Designing a minibinder for a RESTRICTED TEV MOVEMENT 2-like protein

The starting design is a 67-residue minibinder with two helices joined by a loop. It lies along a largely helical target, the inactive protein RESTRICTED TEV MOVEMENT 2-like from Triticinae, possibly a single domain of it.

Target sequence: MGLLTRECVNELRTAHDRVAGGLDNLERFLQTINKLVEQSRMASELITAAENTVREHTSQKEQLQQKMQDEAVLKEQLQKKIEEGAALKEQLQTQMQENASLKEKIQKKDQENAILKDQVKSLKEQMQKKDQGNAILKES

Starting design: SKEYARLAKEHRKLHAQLESAAAGFKASIGKSDKKQKAFDDEIVSTSAQILVVNNKLLDVQDADANS

The two are predicted to dock like this:
Amino acid sequence: MGLLTRECVNELRTAHDRVAGGLDNLERFLQTINKLVEQSRMASELITAAENTVREHTSQKEQLQQKMQDEAVLKEQLQKKIEEGAALKEQLQTQMQENASLKEKIQKKDQENAILKDQVKSLKEQMQKKDQGNAILKES
Amino acid sequence: SKEYARLAKEHRKLHAQLESAAAGFKASIGKSDKKQKAFDDEIVSTSAQILVVNNKLLDVQDADANS
């Protein structure tokens, strides 16, 4: 709606032809001139309405283009975060495996140290019994 | 389009000329036959130019609808 139509232009052509062709009395000529001006004004209103419609469409197209640009930036940022998250997840899994291995090694060493501590205690007790026995024999 | 905007501007200029010539014609009645004829000639010339511009506008509209 608001477009110049062939019917509007045809009415203007008819009014023009009547003015250009001349008329047999002044009153009819003035009415024909008034009709010509009115038809031209109606065409001008339709042309303006069409310009406004095009202006709105252009504005909407520009807004869409800006939104598409914004979406592209957000998609790139999202992809970057997904890749960073995957890399961090892989690093965490590697560290968890290493920690589990180290924890196992620590437990194994703790067990070995406990055994060695008991062995040292046992040897110290044996050495004390031997020294007591030797002190008794001296006094003899 | 750029062509539509150019033609629309030309139409508005020609319409203002038509209104002015019509007013001049009416004001010259009974006062100057020379001015009356000059305004009549201007009305006919200007409205012919409006028709040319309007037909070009129809052509631009048809081209846009078909694209």

The binder's first helix follows the target from E51 back to L26, with F25 against a hydrophobic patch. Its second helix runs past target A20, H16 and L12 toward the N-terminus. Every structure and outcome here is a computer prediction, not a measurement. Each mutant is made from, and compared with, the running best, initially the starting design.

1. Problem: What does H to N at position 11, in the first helix, do? Solution: It is expected to hurt greatly. Binder H11 rests against target S44 and I47 and hydrogen-bonds to the S44 backbone. The mutant has no reliable placement, perhaps because the smaller amide cannot replace the ring's packing.

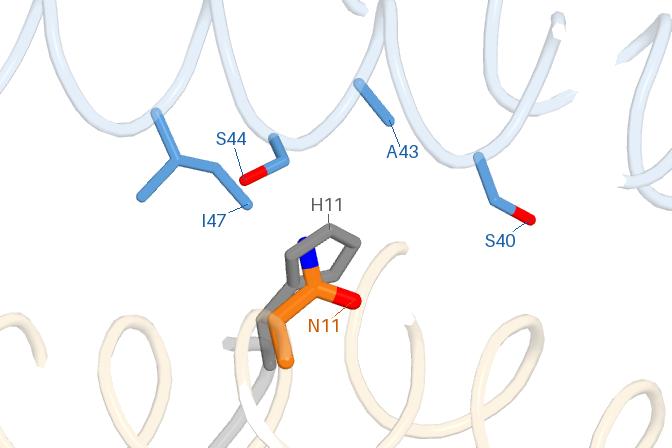
H to N at position 11 near target S44 and I47, with the old side chain gray, the new one orange and target residues blue. Dashes in these pictures mark polar contacts in a single prediction; the text follows the consensus of the predictions, so the two can differ.

2. Problem: How does Q to L at position 61, in the second helix, fare? Solution: It scores far below the running best. Binder Q61 lies against target L3 and L4 and hydrogen-bonds to the L4 backbone. Leucine's side chain cannot make that bond, which may be why the model cannot dock the mutant with confidence.

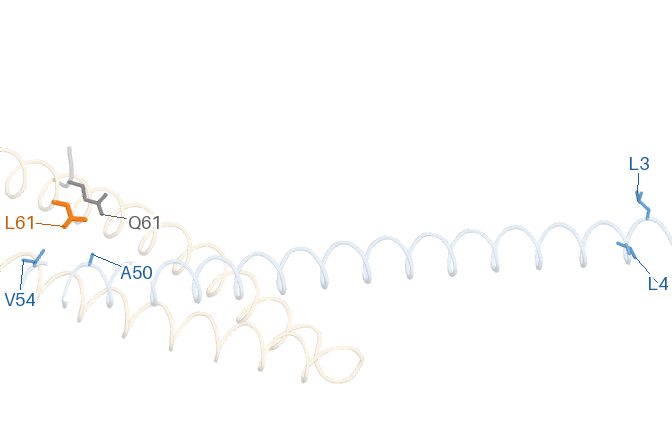
Q to L at position 61 near target L3 and L4.

3. Problem: What follows from L to Q at position 18 with S to D at position 47? Solution: The predicted effect is strongly negative. Binder L18 covers target L36 and V37, while binder S47 touches L36 and hydrogen-bonds to target H16. No dependable complex emerges. Added polarity or charge near hydrophobic residues could be costly, but neither mutation is tested alone.

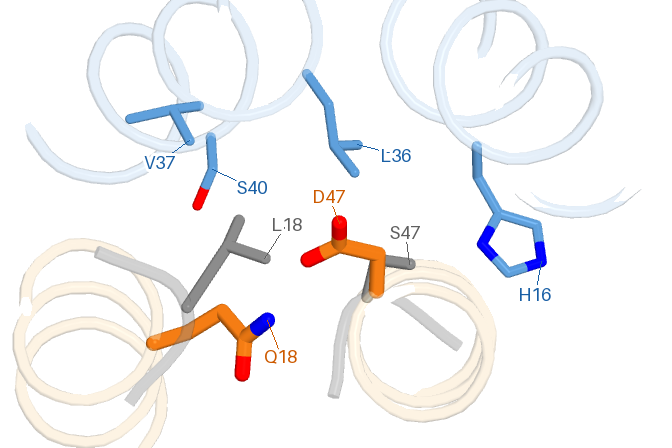
L to Q at position 18 and S to D at position 47, overlaid on the earlier pose near target H16, L36 and V37.

4. Problem: What about H to N at position 15, in the first helix? Solution: It is expected to reduce affinity. Asparagine keeps histidine's hydrogen bond to target S40 but loses its packing on R41, and binder Y4 and A8 slip off target E51. The hydrogen bond alone seems insufficient.

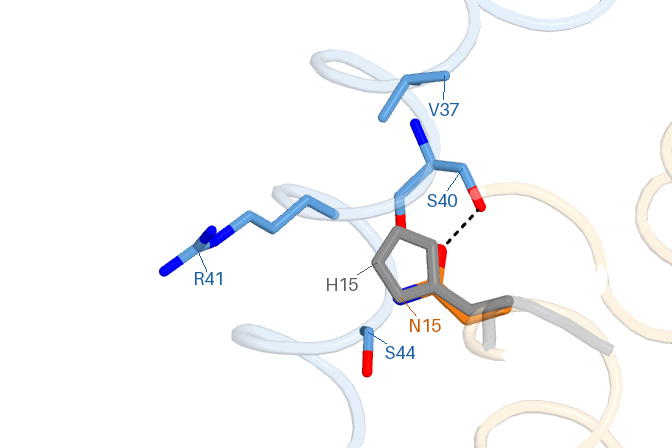
H to N at position 15 near target S40 and R41.

5. Problem: How does L to F at position 58, in the second helix, compare? Solution: The mutant is less likely to bind, by the model. Phenylalanine keeps leucine's contacts with target T5, R6 and V9, but not L4. Binder N54 leaves target V9, and binder D62 loses its salt bridge to R6, suggesting that the ring disturbs a close fit.

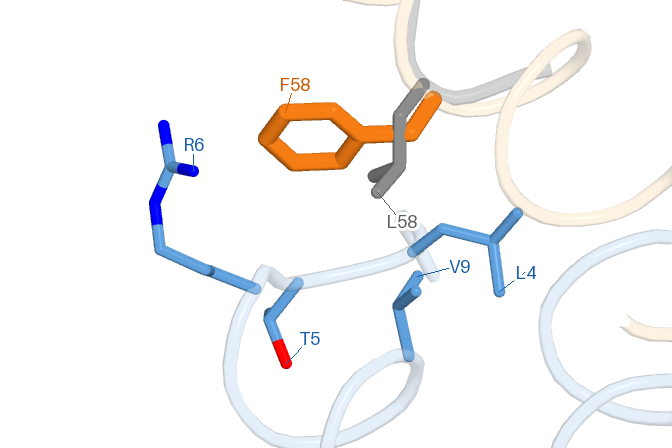
L to F at position 58 near target L4, T5, R6 and V9.

6. Problem: What happens with I to V at position 50 and L to S at position 58? Solution: The pair is expected to hurt severely, and the placement becomes uncertain. Binder I50 meets target L12, and binder L58 nestles against the target's N-terminal stretch. Both mutations remove hydrophobic bulk, a plausible cost whose shares cannot be separated.

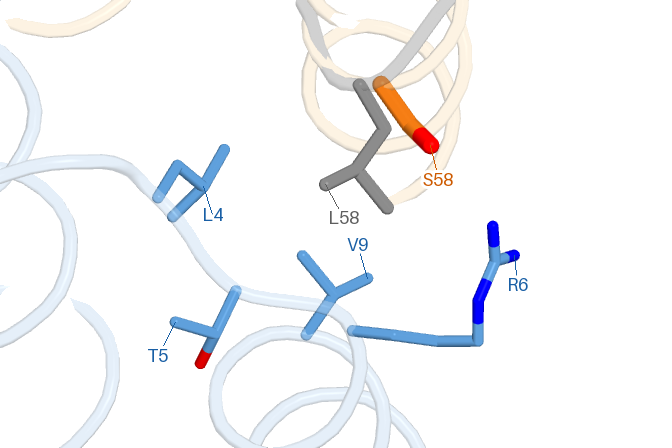
L to S at position 58, overlaid on the earlier pose near target L4, T5, R6 and V9.

7. Problem: What does Q to N at position 61 do? Solution: The predicted effect is neutral, and the running best stays. Asparagine gives up packing on target L3 and L4 but retains the bond to the L4 backbone. Together with mutant 2, this suggests that the hydrogen bond matters more than the packing.

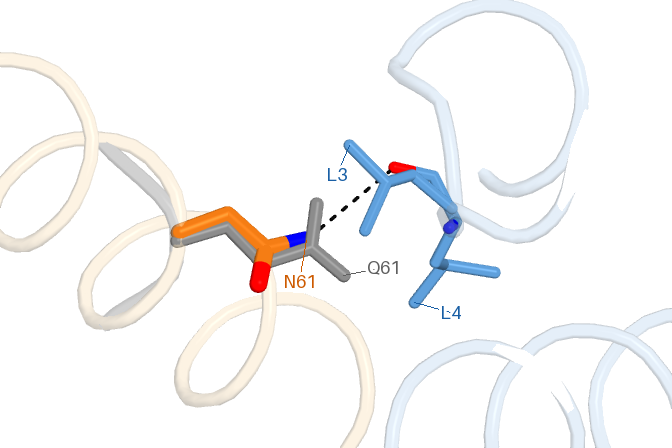
Q to N at position 61 near target L3 and L4.

8. Problem: How does I to L at position 50 fare? Solution: It scores about level with the running best and is not kept. Isoleucine rests on target L12, whereas leucine only grazes L12 and S40. A similarly sized hydrophobic residue appears adequate even with looser contact.

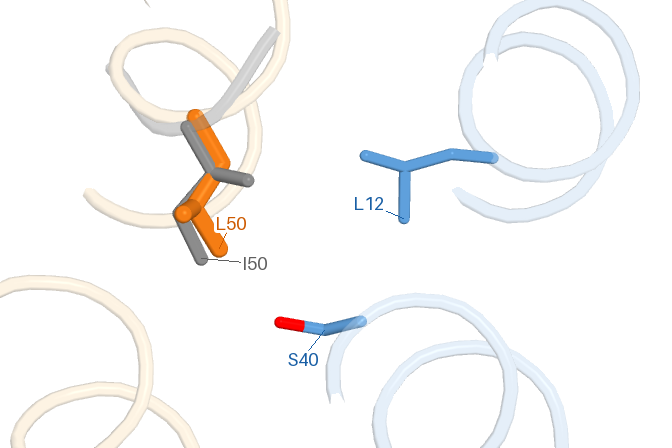
I to L at position 50 near target L12 and S40.

9. Problem: What follows from H to L at position 11? Solution: The predicted effect is negative. Leucine still touches target I47 but loses both packing and hydrogen bonding at S44, and binder Q61 leaves target L3. Given mutant 1, histidine probably suits this site by combining bulk with polarity.

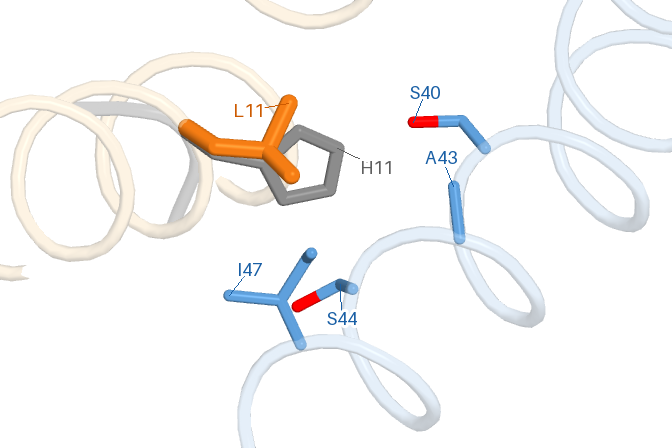
H to L at position 11 near target S44 and I47.

10. Problem: What about H to W at position 15? Solution: By the model, the mutant is far less likely to bind. Histidine fits against target S40 and R41, but tryptophan yields no trustworthy arrangement. Its double ring may be too large, just as asparagine may be too small.

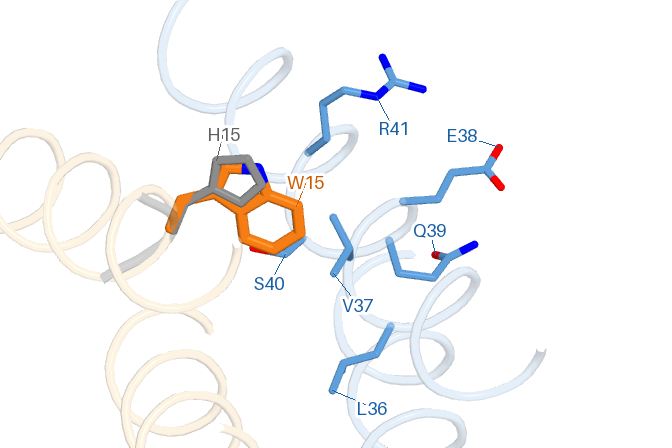
H to W at position 15, overlaid on the earlier pose near target V37, S40 and R41.

11. Problem: How does A to R at position 22, in the first helix, compare? Solution: Predicted affinity is essentially unchanged, and the running best stays. Alanine only brushes target I33 and V37. Arginine lies against both and hydrogen-bonds to target N34, but binder K26 loses its own bond to N34, so gain and loss may cancel.

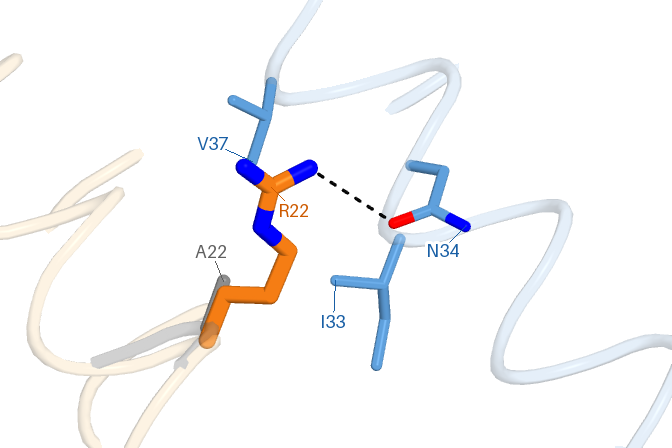
A to R at position 22 near target I33, N34 and V37.

12. Problem: What does F to Q at position 25, in the first helix, do? Solution: It is expected to reduce affinity. Phenylalanine covers target L26, F29, L30 and I33, a hydrophobic patch that polar glutamine hardly reaches. A new hydrogen bond from binder H11 to target S44 apparently does not compensate.

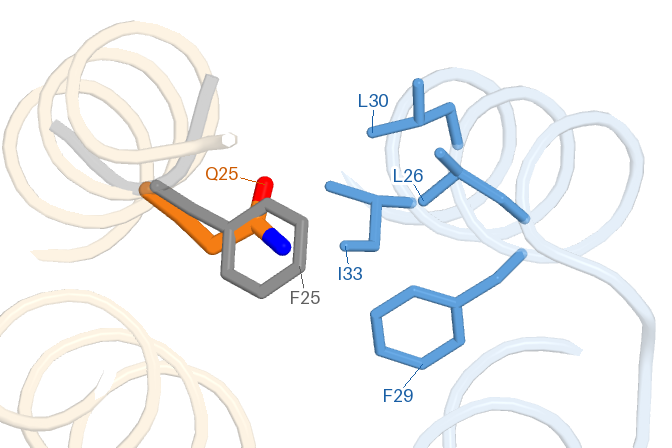
F to Q at position 25 near target L26, F29, L30 and I33.

13. Problem: How does A to M at position 65, late in the second helix, fare? Solution: It is expected to help, and the mutant becomes the running best. Alanine has no lasting contact, whereas methionine reaches target V54 and H57. Binder D64 also meets V54, and binder Y4 and H11 gain hydrogen bonds to the target's I47 backbone and S44, respectively. The extended interface seems to outweigh packing lost at target L4 and E51.

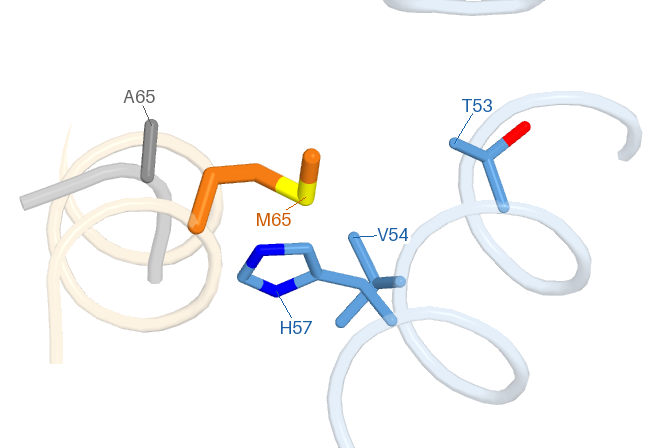
A to M at position 65 near target V54 and H57, with the old binder overlaid on the new pose.

14. Problem: What follows from D to E at neighboring position 64? Solution: The mutant scores above the running best and replaces it. Both residues touch target V54. Binder S67 gains a hydrogen bond to target K61, while binder Y4 lets go of target I47. The longer side chain may seat the helix end better, though the contacts do not clearly explain the gain.

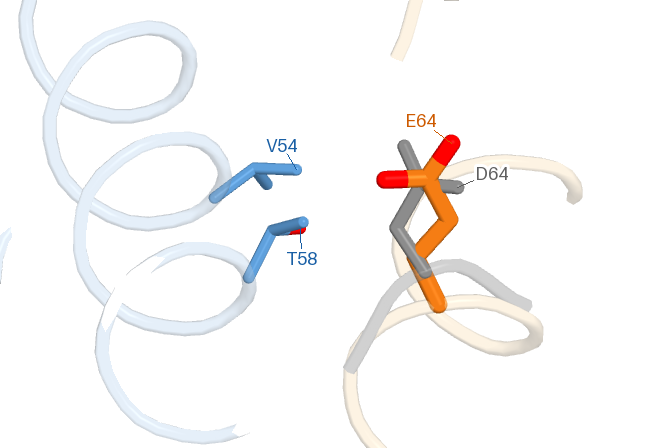
D to E at position 64 near target V54 and T58.

15. Problem: What happens with L to Q at position 51 and N to W at position 55, both in the second helix? Solution: The predicted effect is negative. Glutamine keeps leucine's packing on target L12 and R13 but trades H16 for a hydrogen bond to the V9 backbone. Tryptophan rests on V9, which asparagine only skims. Binder D62 loses its salt bridge to target R6, and either mutation could be responsible.

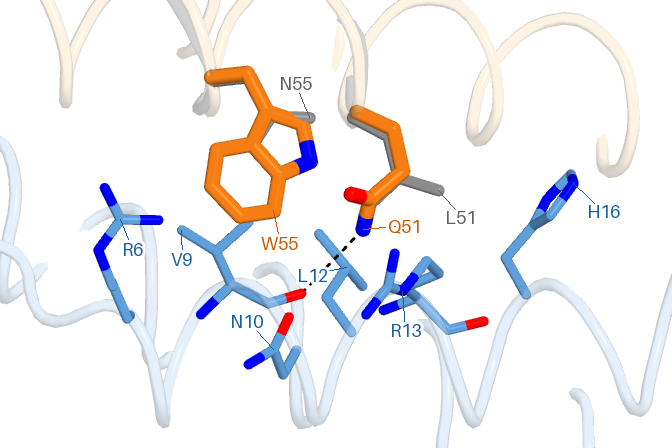
L to Q at position 51 and N to W at position 55 near target V9, L12, R13 and H16.

16. Problem: What about R to D at position 12 with E to Q at position 19, both in the first helix? Solution: The mutant scores far below the running best. Arginine's salt bridge to target E51 gives way to an aspartate hydrogen bond with target S44, while position 19 still just grazes target V37. Binder H11 loses its bond to S44, and binder E64 leaves target V54. Negative charge near E51 may contribute, but the mutations are not separated.

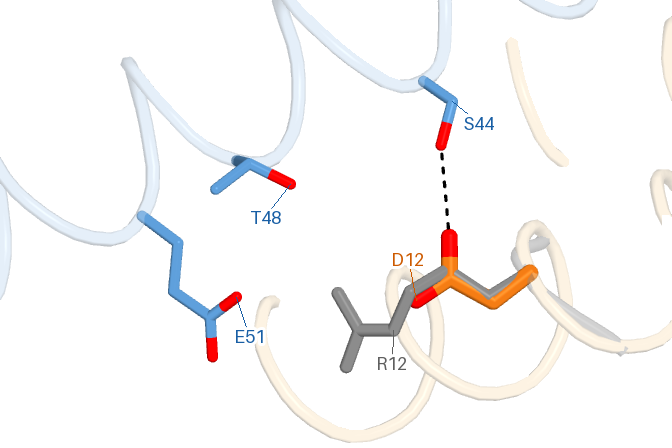
R to D at position 12 near target S44, T48 and E51.

17. Problem: How does Y to N at position 4 with E to D at position 19 compare? Solution: The pair is expected to reduce affinity sharply, and no convincing pose results. Binder Y4, early in the first helix, covers target A50 and E51, while binder E19 scarcely meets target V37. Losing the ring is a plausible cause, though unproven in a double mutant.

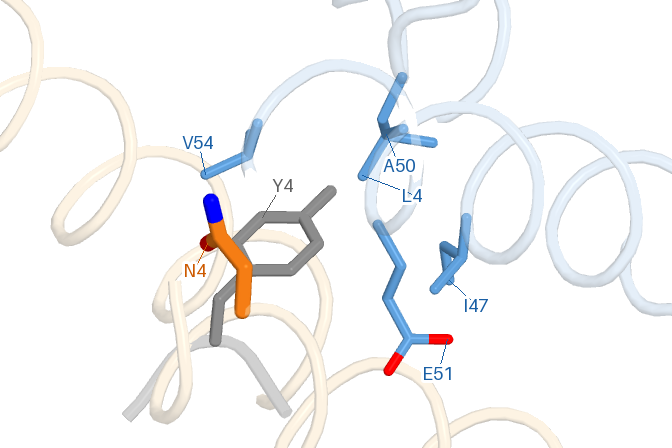
Y to N at position 4, overlaid on the earlier pose near target A50 and E51.

18. Problem: What follows from R to Y at position 12 with D to S at position 40, in the second helix? Solution: The pair is expected to enhance affinity and is carried forward. In place of arginine's salt bridge, tyrosine lies against target S44 and I47 and hydrogen-bonds to T48 and E51. Serine has less contact with target F29 than aspartate does. Binder H11 gains target A43, while binder Q61 loses packing on target L4. Tyrosine's ring and hydroxyl seem well matched to this partly polar surface, but the credit belongs to the pair.

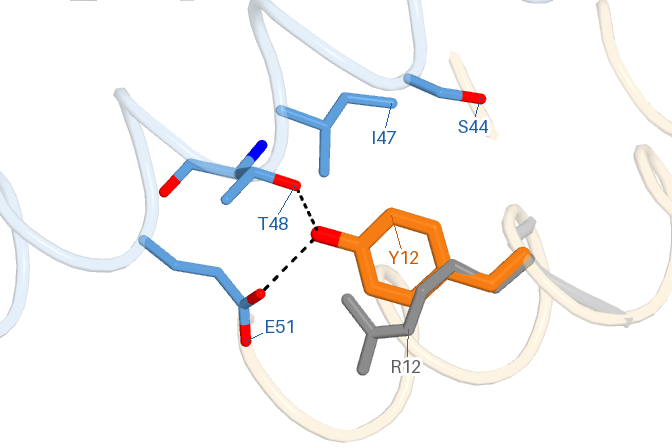
R to Y at position 12 near target S44, I47, T48 and E51.

19. Problem: What does E to L at position 64 do? Solution: It is expected to hurt. In the running best, glutamate rests on target V54 and its backbone hydrogen-bonds to target H57. Leucine only brushes both, binder M65 leaves V54, and binder S47 loses packing on target H16. Branching may seat this helix end less well than glutamate's flexible chain.

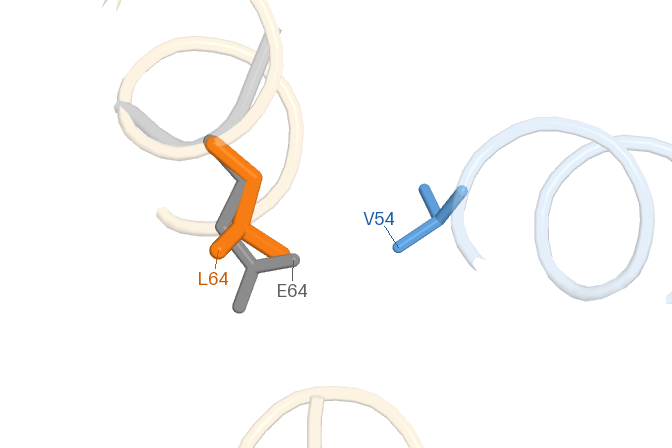
E to L at position 64 near target V54, with the old binder overlaid on the new pose.

The overall best is mutant 18, carrying Y12, S40, E64 and M65. It scores far above the starting design, with a confidently predicted interface.

Final design: SKEYARLAKEHYKLHAQLESAAAGFKASIGKSDKKQKAFSDEIVSTSAQILVVNNKLLDVQDAEMNS

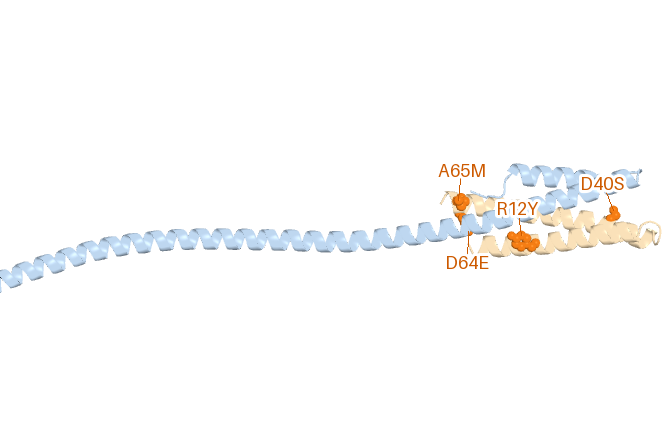
The final complex, with the target pale blue, the binder pale orange and side chains that differ from the start as orange spheres.

Against this target, the predictions favor closely fitted hydrophobic side chains: binder F25 on the patch from target L26 to I33, L58 by target L4 and V9, and M65 on target V54 and H57. The partly polar sites favor histidine at binder positions 11 and 15, an amide at 61 to reach the target's L4 backbone, and glutamate over aspartate or leucine at 64. Double mutants give less direct support for keeping binder Y4, L18, S47 and L51, and for Y12 together with S40. Binder positions 22 and 50 show some tolerance. The predictions argue against larger rings at binder positions 15 and 58, a polar residue at 25, leucine at 11 or 61, and possibly negative charge facing target E51.